# A minibinder for the exposed sheet of an archaeal CopG family protein

The target is a CopG family ribbon-helix-helix protein from Archaea, and the sequence used may be just one domain of it. The binder is an 86-residue miniprotein. Every structure and every statement about binding here comes from computational prediction, not measurement.

Target sequence: MAIISVSLPQETLEELDKTVLIGGYKSRSDALRYSINLISKDLEKTETADNKITGVLVLMHEEKHEHAFSKARHDFEELIKTSIHNQLGGGKCLELFILEGEAKKVSELMKACRKSGRAQYLKLITT

Starting design: NKSEKFEIYVKSGNRRLRFYVNLRNLSKRARKAIRREIKRFIEFTEKQADEEDIETFLEKVMEPAEKTAKRILKAIKKIEKEEKKK

A model of the two together, with the target as the first chain:
Amino acid sequence: MAIISVSLPQETLEELDKTVLIGGYKSRSDALRYSINLISKDLEKTETADNKITGVLVLMHEEKHEHAFSKARHDFEELIKTSIHNQLGGGKCLELFILEGEAKKVSELMKACRKSGRAQYLKLITT
Amino acid sequence: NKSEKFEIYVKSGNRRLRFYVNLRNLSKRARKAIRREIKRFIEFTEKQADEEDIETFLEKVMEPAEKTAKRILKAIKKIEKEEKKK
């Protein structure tokens, strides 16, 4: 058993405690363990697939952080068949990337988008 | 397969919205289908643009954005399947 300390924004901590209460988890650690298991299984599904993936990546970020994502879009240009970039006002950008390619490359793109910590929303939709 | 870029501006209520679309390496049929779905999404987003609170506006458009993504994906797969049968 390992003991760790984490730094969380106040809003995130409030959501965690709300989740523990409403979800009936025994503790923050219990809720986190369950959450990590869910995330890990989703990641394994993408990374272990040997097949090509056709899907859509939905990404939201603050406009001021655009540079955090520009390299990823360039490096994975061949994977991205269509991009829709929507400036929503209020300093937010919503992007849709229609992807077709190897599952490992899609996983790498998602890792690149997460790397900065600036993705406010990141979801891969597949069929 | 061809590439095309276009930009759509929408002014509605208190909000100015820009949609930059880049269609790459897609057949003519696929691009036409995607443009139709994007137009539908833009029209929906325009109807929500009077919402002054940005977080509430985003909540209202995220589910439609995901549905648009699914419809685009379904259309692309159908068109590619039909083109490969020949």

The binder's second strand lies along the edge of the target's sheet, where binder Arg18, Tyr20, Asn22 and Arg24 form backbone hydrogen bonds with target Gln87, His85, Ser83 and Lys81, respectively. The binder's second helix crosses the face of that sheet, from target Leu88 and Gly90 at one end, over Leu94 and Val56, to Ile125 and Thr127 at the other.

Each round mutates the best binder so far, called the parent sequence, and is judged against it.

## The helix across the sheet

Round 1 makes Ala65→Ile, which is predicted to destabilize the complex. The alanine only grazes target Leu94 and Leu96, and the variant cannot be placed reliably. Light contact need not mean spare room: a branched side chain may hold the helix away from the sheet.

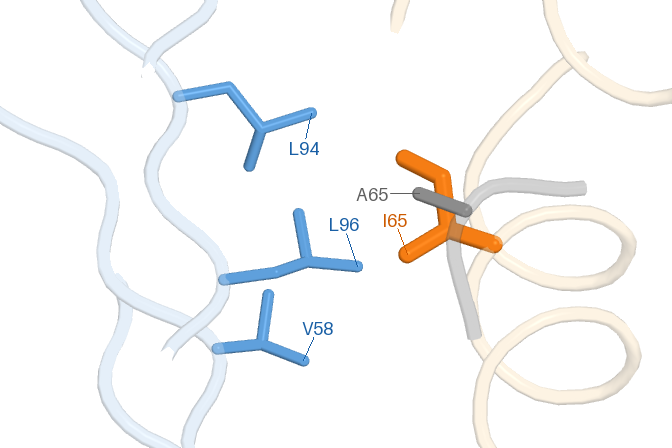
Ala65→Ile near target Val58, Leu94 and Leu96, with the old side chain gray, the new one orange and target residues blue, as in all the close-ups. Dashes in these pictures mark polar contacts in a single prediction; the text goes by what most predictions agree on, which may be fewer bonds.

In round 2, Asn22→Leu, Ile54→Thr and Ala69→Arg together are predicted to destabilize the complex severely, leaving no dependable binding mode. In the parent sequence, Asn22 pairs with target Ser83, Ile54 rests against target Gly90, and Ala69 meets target Val56. A long, charged arginine seems ill suited to that last, nonpolar site, but the three effects cannot be separated.

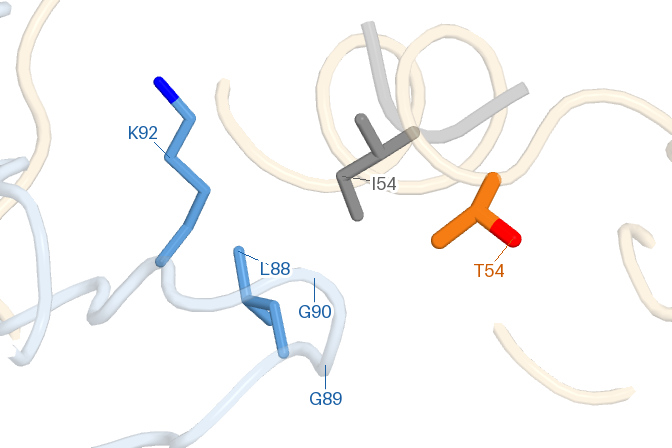
Ile54→Thr, overlaid on the parent's pose, with target Leu88, Gly89, Gly90 and Lys92.

Round 3 tries Leu58→Ile and leaves predicted stability about the same. Isoleucine keeps the leucine's contacts with target Met60 and Lys92 but gives up Leu88, apparently at little cost. The parent sequence stays.

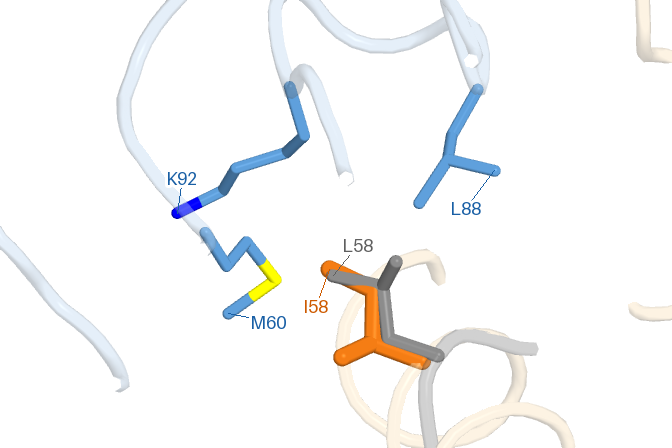
Leu58→Ile beside target Met60, Leu88 and Lys92.

Round 4 combines Arg15→Tyr, Leu58→Phe and Ala65→Val, and is predicted to destabilize the complex. Arg15 only skims target Leu88 and Gly89, while the other two mutations add bulk beneath the helix. Crowding would fit the result of round 1, though the variant's placement is too uncertain to confirm it.

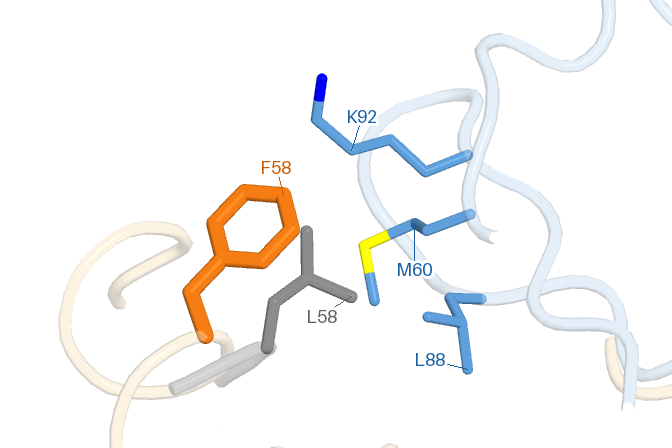
Leu58→Phe with target Met60, Leu88 and Lys92.

Lys77→Asn, alone in round 5, is predicted to destabilize the complex greatly. The lysine lies against target Thr127 and hydrogen-bonds to it. No trustworthy arrangement emerges for the variant, but asparagine is shorter and uncharged, so reach, positive charge or both probably matter here.

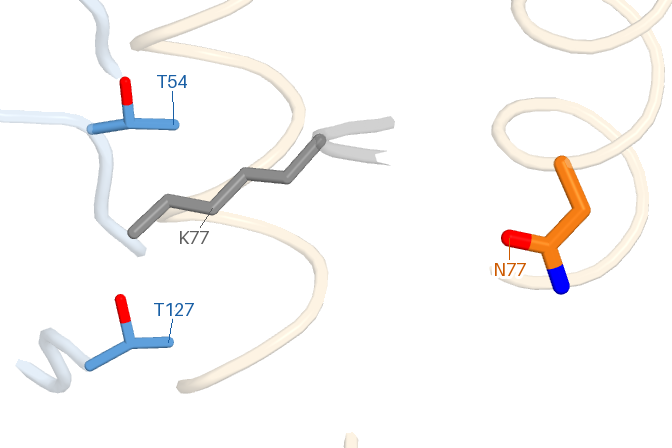
Lys77→Asn, superimposed on the parent's pose, near target Thr54 and Thr127.

## The paired strand and its adjoining loop

Round 6 introduces Phe19→Ile and Tyr20→Thr, a pair predicted to destabilize the complex. Phe19 covers target Asn86, and the Tyr20 ring lies over target His85 and Gln87. Both replacements suit a strand but offer less surface than an aromatic ring. With the variant's position unresolved, either could be responsible.

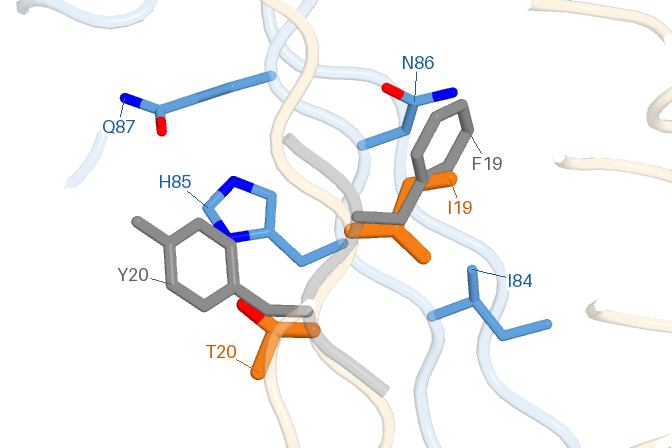
Phe19→Ile and Tyr20→Thr opposite target Ile84, His85, Asn86 and Gln87.

Round 7 makes Leu26→Trp, which is predicted to stabilize the complex. From the loop after the strand, leucine contacts only target Lys81. Tryptophan keeps that contact, reaches target Ile98, and hydrogen-bonds to target Thr82 and the Lys81 backbone. A broad ring with a hydrogen-bond donor appears well matched to this partly polar site. Trp26 enters the parent sequence.

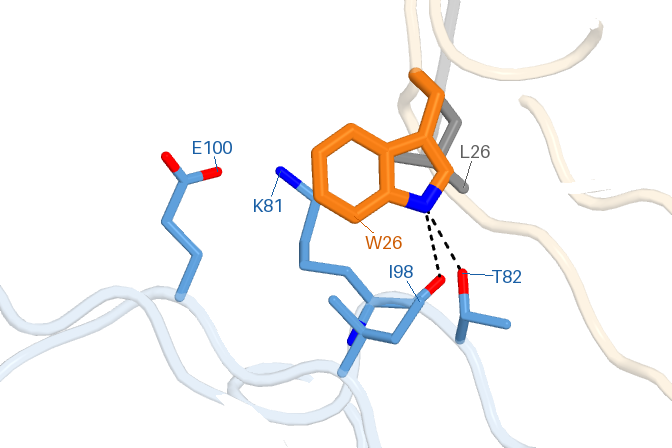
Leu26→Trp among target Lys81, Thr82, Ile98 and Glu100.

For round 8, the mutations are Phe19→Ile, Arg24→Lys and Trp26→Tyr, and they are predicted to destabilize the complex sharply. The parent's Arg24 forms a salt bridge with target Glu77 and also hydrogen-bonds to its backbone. Lysine keeps the charge but has fewer donors, and tyrosine presents its donor differently from tryptophan. The variant finds no convincing fit, and the loss of the Phe19 ring may contribute too.

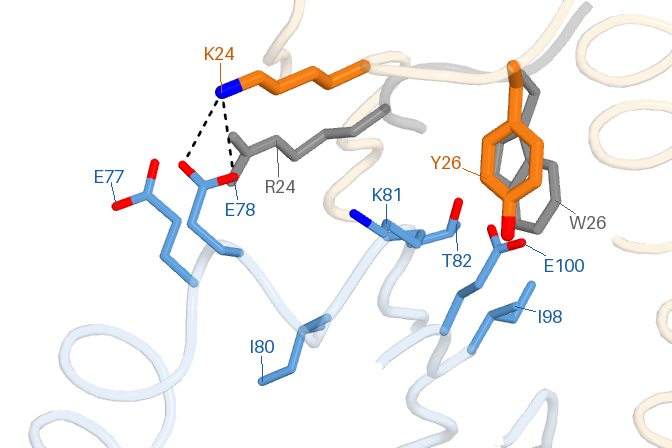
Arg24→Lys and Trp26→Tyr around target Glu77, Lys81, Thr82, Ile98 and Glu100.

Round 9 tests Val21→Gln, which is predicted to destabilize the complex. Valine sits against target Ile84, whereas glutamine only brushes target Ser83. Farther along, binder Leu23 loses target Thr82, and Arg24 loses its packing against target Lys81. Removing one hydrophobic contact seems to loosen the neighboring strand.

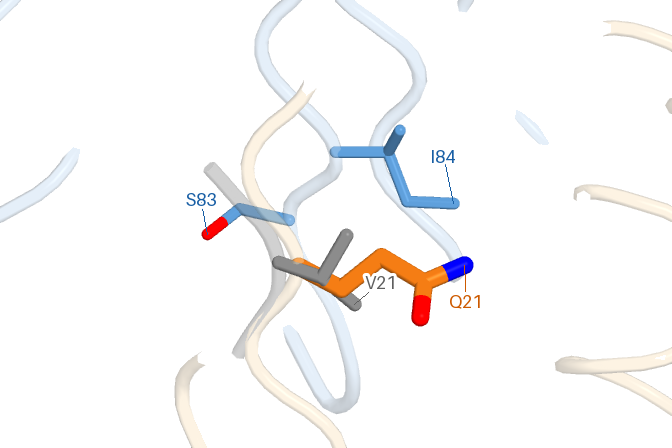
Val21→Gln next to target Ser83 and Ile84.

In round 10, Arg18→Ser, Arg24→Ile and Phe57→Leu are predicted to destabilize the complex. Ser18 retains the backbone bond to target Gln87 but not the side-chain contact. Ile24 loses both the salt bridge to target Glu77 and the pairing with target Lys81, and Leu57 scarcely reaches target Leu88. A new bond from the binder's Asn22 backbone to target Thr82 evidently does not compensate.

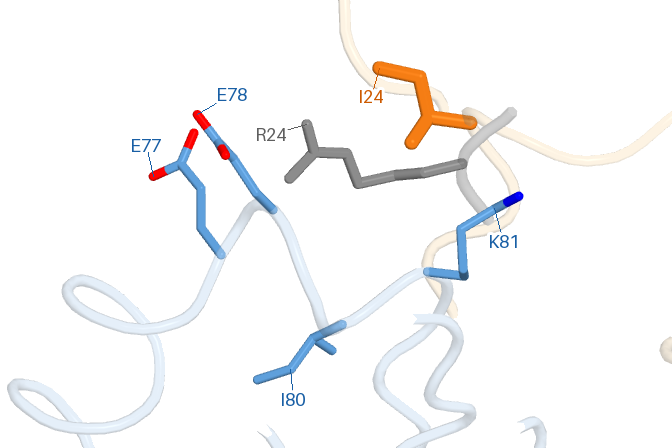
Arg24→Ile with target Glu77, Glu78, Ile80 and Lys81.

## The ends and middle of the helix

Round 11 brings together Leu58→Ile, Ile76→Leu and Glu80→Arg, and is predicted to stabilize the complex. Ile58 behaves as in round 3, while Leu76 adds a light touch on target Thr54 to one on Ile98. Binder Glu80 sits close to the like-charged target Glu100, whereas arginine forms a salt bridge with it and hydrogen-bonds to target Thr54. The charge reversal is the likeliest explanation, although it is not tested alone. All three mutations are carried forward.

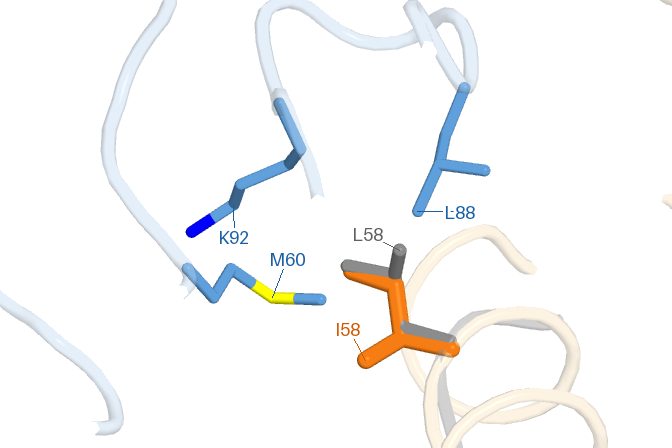
Leu58→Ile against target Met60, Leu88 and Lys92.

Phe19→Asn, Glu66→Asn and Ile72→Met, in round 12, are predicted to destabilize the complex heavily. The parent's Glu66 hydrogen-bonds to target Tyr121 and forms a salt bridge with target Lys123, which a neutral asparagine cannot reproduce. Phe19's contact with target Asn86 and Ile72's with target Ile98 are also at stake. No reliable model of the variant complex is available to apportion the loss.

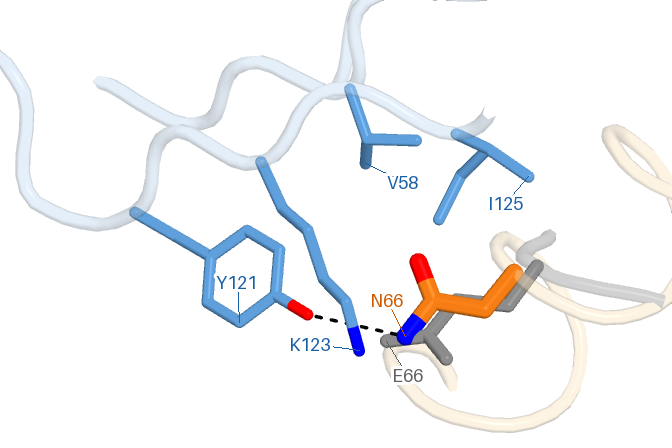
Glu66→Asn near target Val58, Tyr121, Lys123 and Ile125.

## Packing along the strand and helix

Round 13 applies Val21→Gln to the current parent sequence, and it is again predicted to destabilize the complex. Contact with target Ile84 disappears, and binder Arg24 and Trp26 lose their hydrogen bonds to the target's Lys81 backbone, although binder Asn22 gains a bond to target Thr82. The repeat supports a need for hydrophobic packing at position 21.

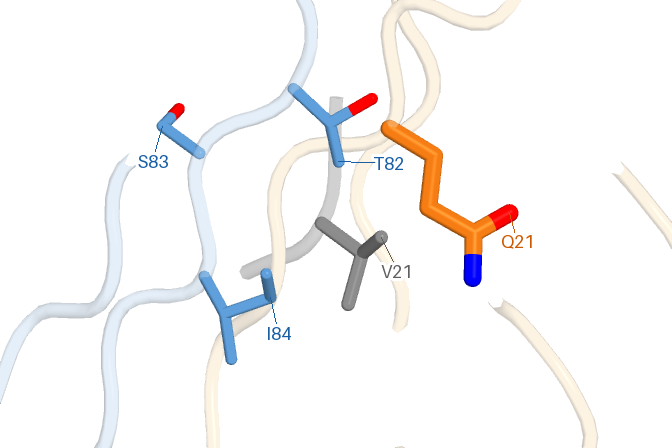
Val21→Gln alongside target Thr82, Ser83 and Ile84.

With Val61→Leu in round 14, the predicted stability of the complex is essentially unchanged. Valine has only a glancing contact with target Leu94, while leucine settles against target Leu88, and binder Glu55 gains a salt bridge with target Lys92. These contacts bring no clear benefit, and the mutation is not kept.

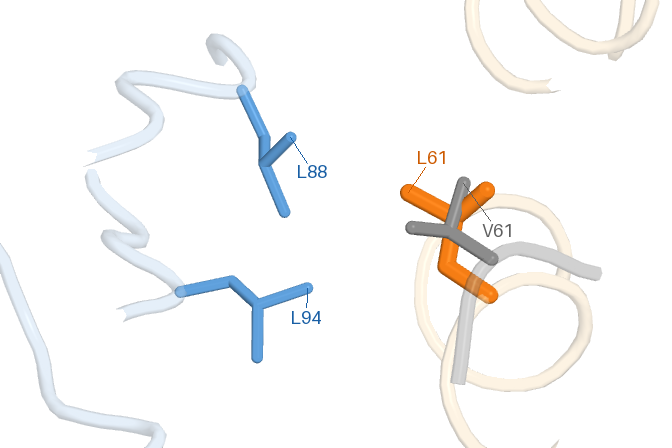
Val61→Leu with target Leu88 and Leu94.

Round 15 pairs Tyr20→Thr with Leu73→Val, and is predicted to stabilize the complex. Thr20 keeps the backbone bond to target His85 without the ring's packing. Val73 lets go of target Thr54 and Thr127 but still meets Gly55, Val56, Ile125 and Thr126. Binder Ile72, Leu76 and Trp26 now lie against target Val56, Thr54 and Glu100, respectively, while binder Glu66 loses its packing with target Lys123. The smaller valine may let the helix seat more closely. Both mutations join the parent sequence.

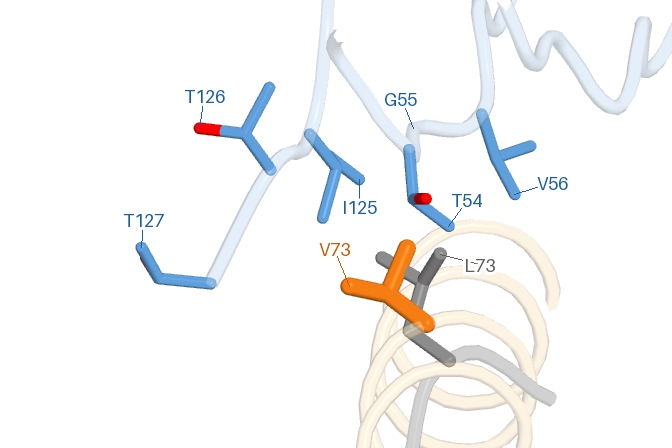
Leu73→Val over target Thr54, Gly55, Val56 and Ile125 to Thr127.

Round 16 makes Val10→Ile, Val21→Gln and Val73→Ile, which are predicted to destabilize the complex strongly. Position 10 has no lasting target contact either way, and Ile73 meets the same residues as valine. The strand, however, appears to slip by two residues: binder Arg16 replaces Arg18 opposite target Gln87, binder Leu17 moves from target Leu88 to Asn86, and Gln21 moves to target Thr82. Given its earlier results, Gln21 is the main suspect.

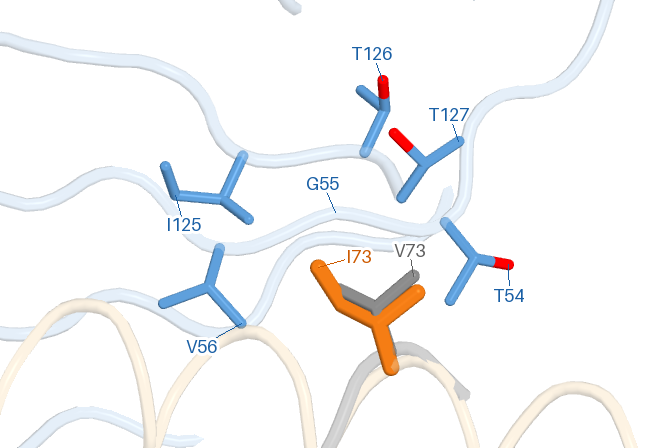
Val73→Ile facing target Thr54, Gly55, Val56 and Ile125 to Thr127.

Val61→Leu and Lys70→Glu, in round 17, are predicted to have little net effect on stability. Leu61 firms up contact with target Leu88, and Glu70 meets target Ile125 as lysine does, suggesting that charge matters little there. Binder Glu66 regains packing with target Lys123, but binder Trp26 loses its bond to target Lys81, and binder Ile54 and Ile58 part from target Gly89 and Met60. Neither mutation is adopted.

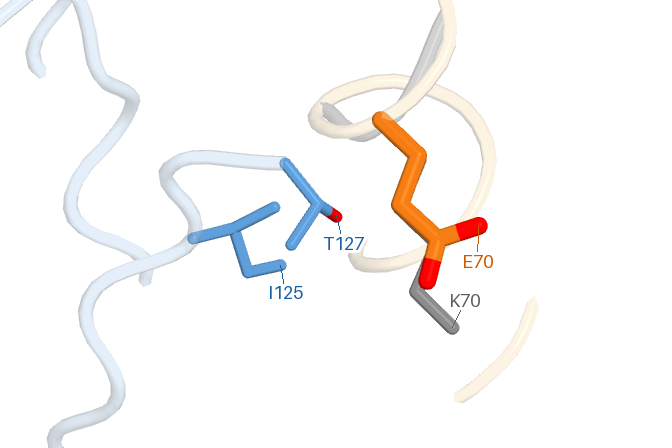
Lys70→Glu beside target Ile125 and Thr127.

Round 18 makes the reversion Thr20→Tyr, and predicted stability holds about level. The ring again covers target His85 and Gln87, and binder Glu66 gains packing against target Tyr121. Since tyrosine and threonine perform alike, Val73 probably accounts for the gain in round 15, and Phe19→Ile for the loss in round 6. Thr20 remains.

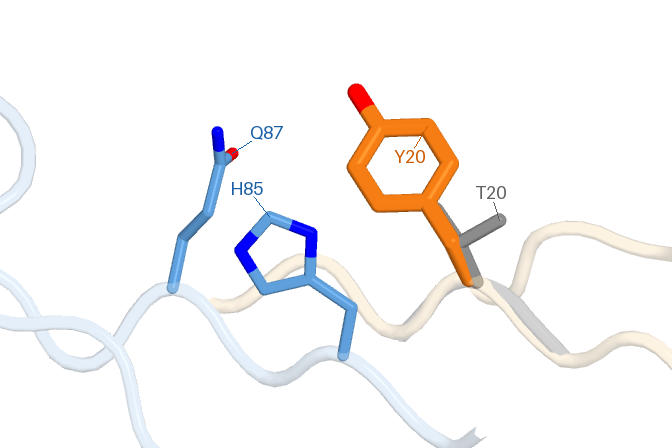
Thr20→Tyr opposite target His85 and Gln87.

In round 19, Asn25→Ala, Ile54→Val and Leu76→Gln are predicted to destabilize the complex by a wide margin. In the parent sequence, the Asn25 backbone bonds to target Lys81, Ile54 covers target Gly89 and Gly90, and Leu76 rests on target Thr54. Weaker hydrophobic packing at both ends of the helix is a plausible cause, but the variant's placement is uncertain.

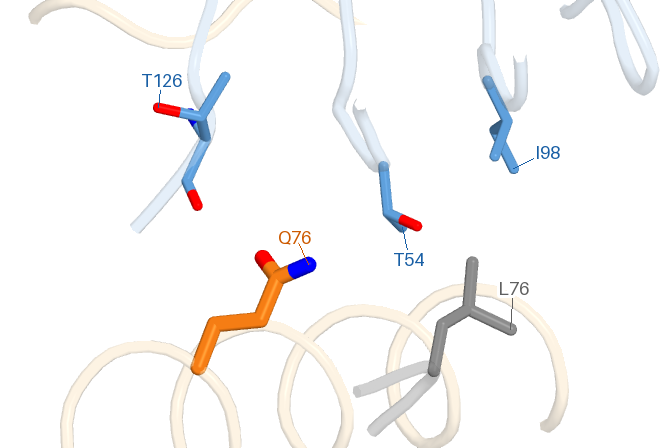
Leu76→Gln, overlaid on the parent's pose, with target Thr54, Ile98 and Thr126.

## The resulting interface

The best design is the parent sequence from round 15, carrying Tyr20→Thr, Leu26→Trp, Leu58→Ile, Leu73→Val, Ile76→Leu and Glu80→Arg. Its interface is modelled with confidence, and its complex is predicted to be far more stable than the starting one.

Final design: NKSEKFEIYVKSGNRRLRFTVNLRNWSKRARKAIRREIKRFIEFTEKQADEEDIETFIEKVMEPAEKTAKRIVKALKKIRKEEKKK

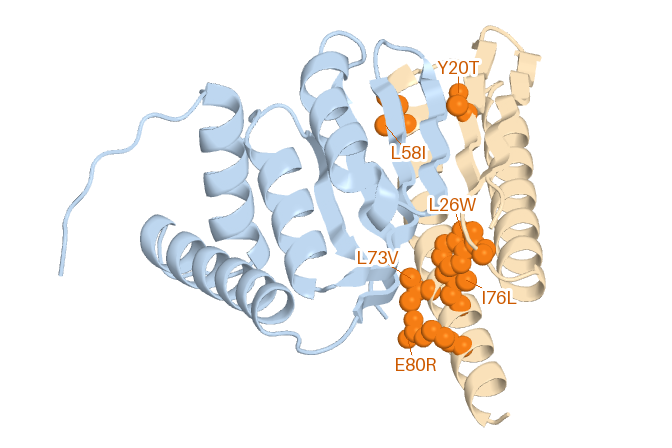
The whole final complex, with the target pale blue, the binder pale orange and side chains that differ from the start as orange spheres.

The predictions favor a binder strand paired with the target edge from Lys81 to Gln87, with valine at binder position 21 against target Ile84 and tryptophan at 26 spanning target Lys81, Thr82 and Ile98. Binder Phe19 and Arg24, facing target Asn86 and Glu77, look worth keeping, although they are only changed alongside other positions. Position 20 accepts threonine or tyrosine.

Along the helix, the predictions favor compact side chains facing the sheet: alanine at binder position 65, and probably alanine at 69 and valine at 73. Larger hydrophobic residues at binder positions 54, 57, 58 and 76 cover the ends of the site. The polar anchors are binder Lys77 near target Thr126 and Thr127 and, less certainly, binder Glu66 opposite target Tyr121 and Lys123. Arginine appears preferable at binder position 80, though the final model retains only its hydrogen bond to target Thr54 and not the salt bridge.

The changes to avoid, on these predictions, are glutamine opposite target Ile84, branched bulk at binder position 65, a short neutral replacement for binder Lys77 and, probably, a negative charge beside target Glu100.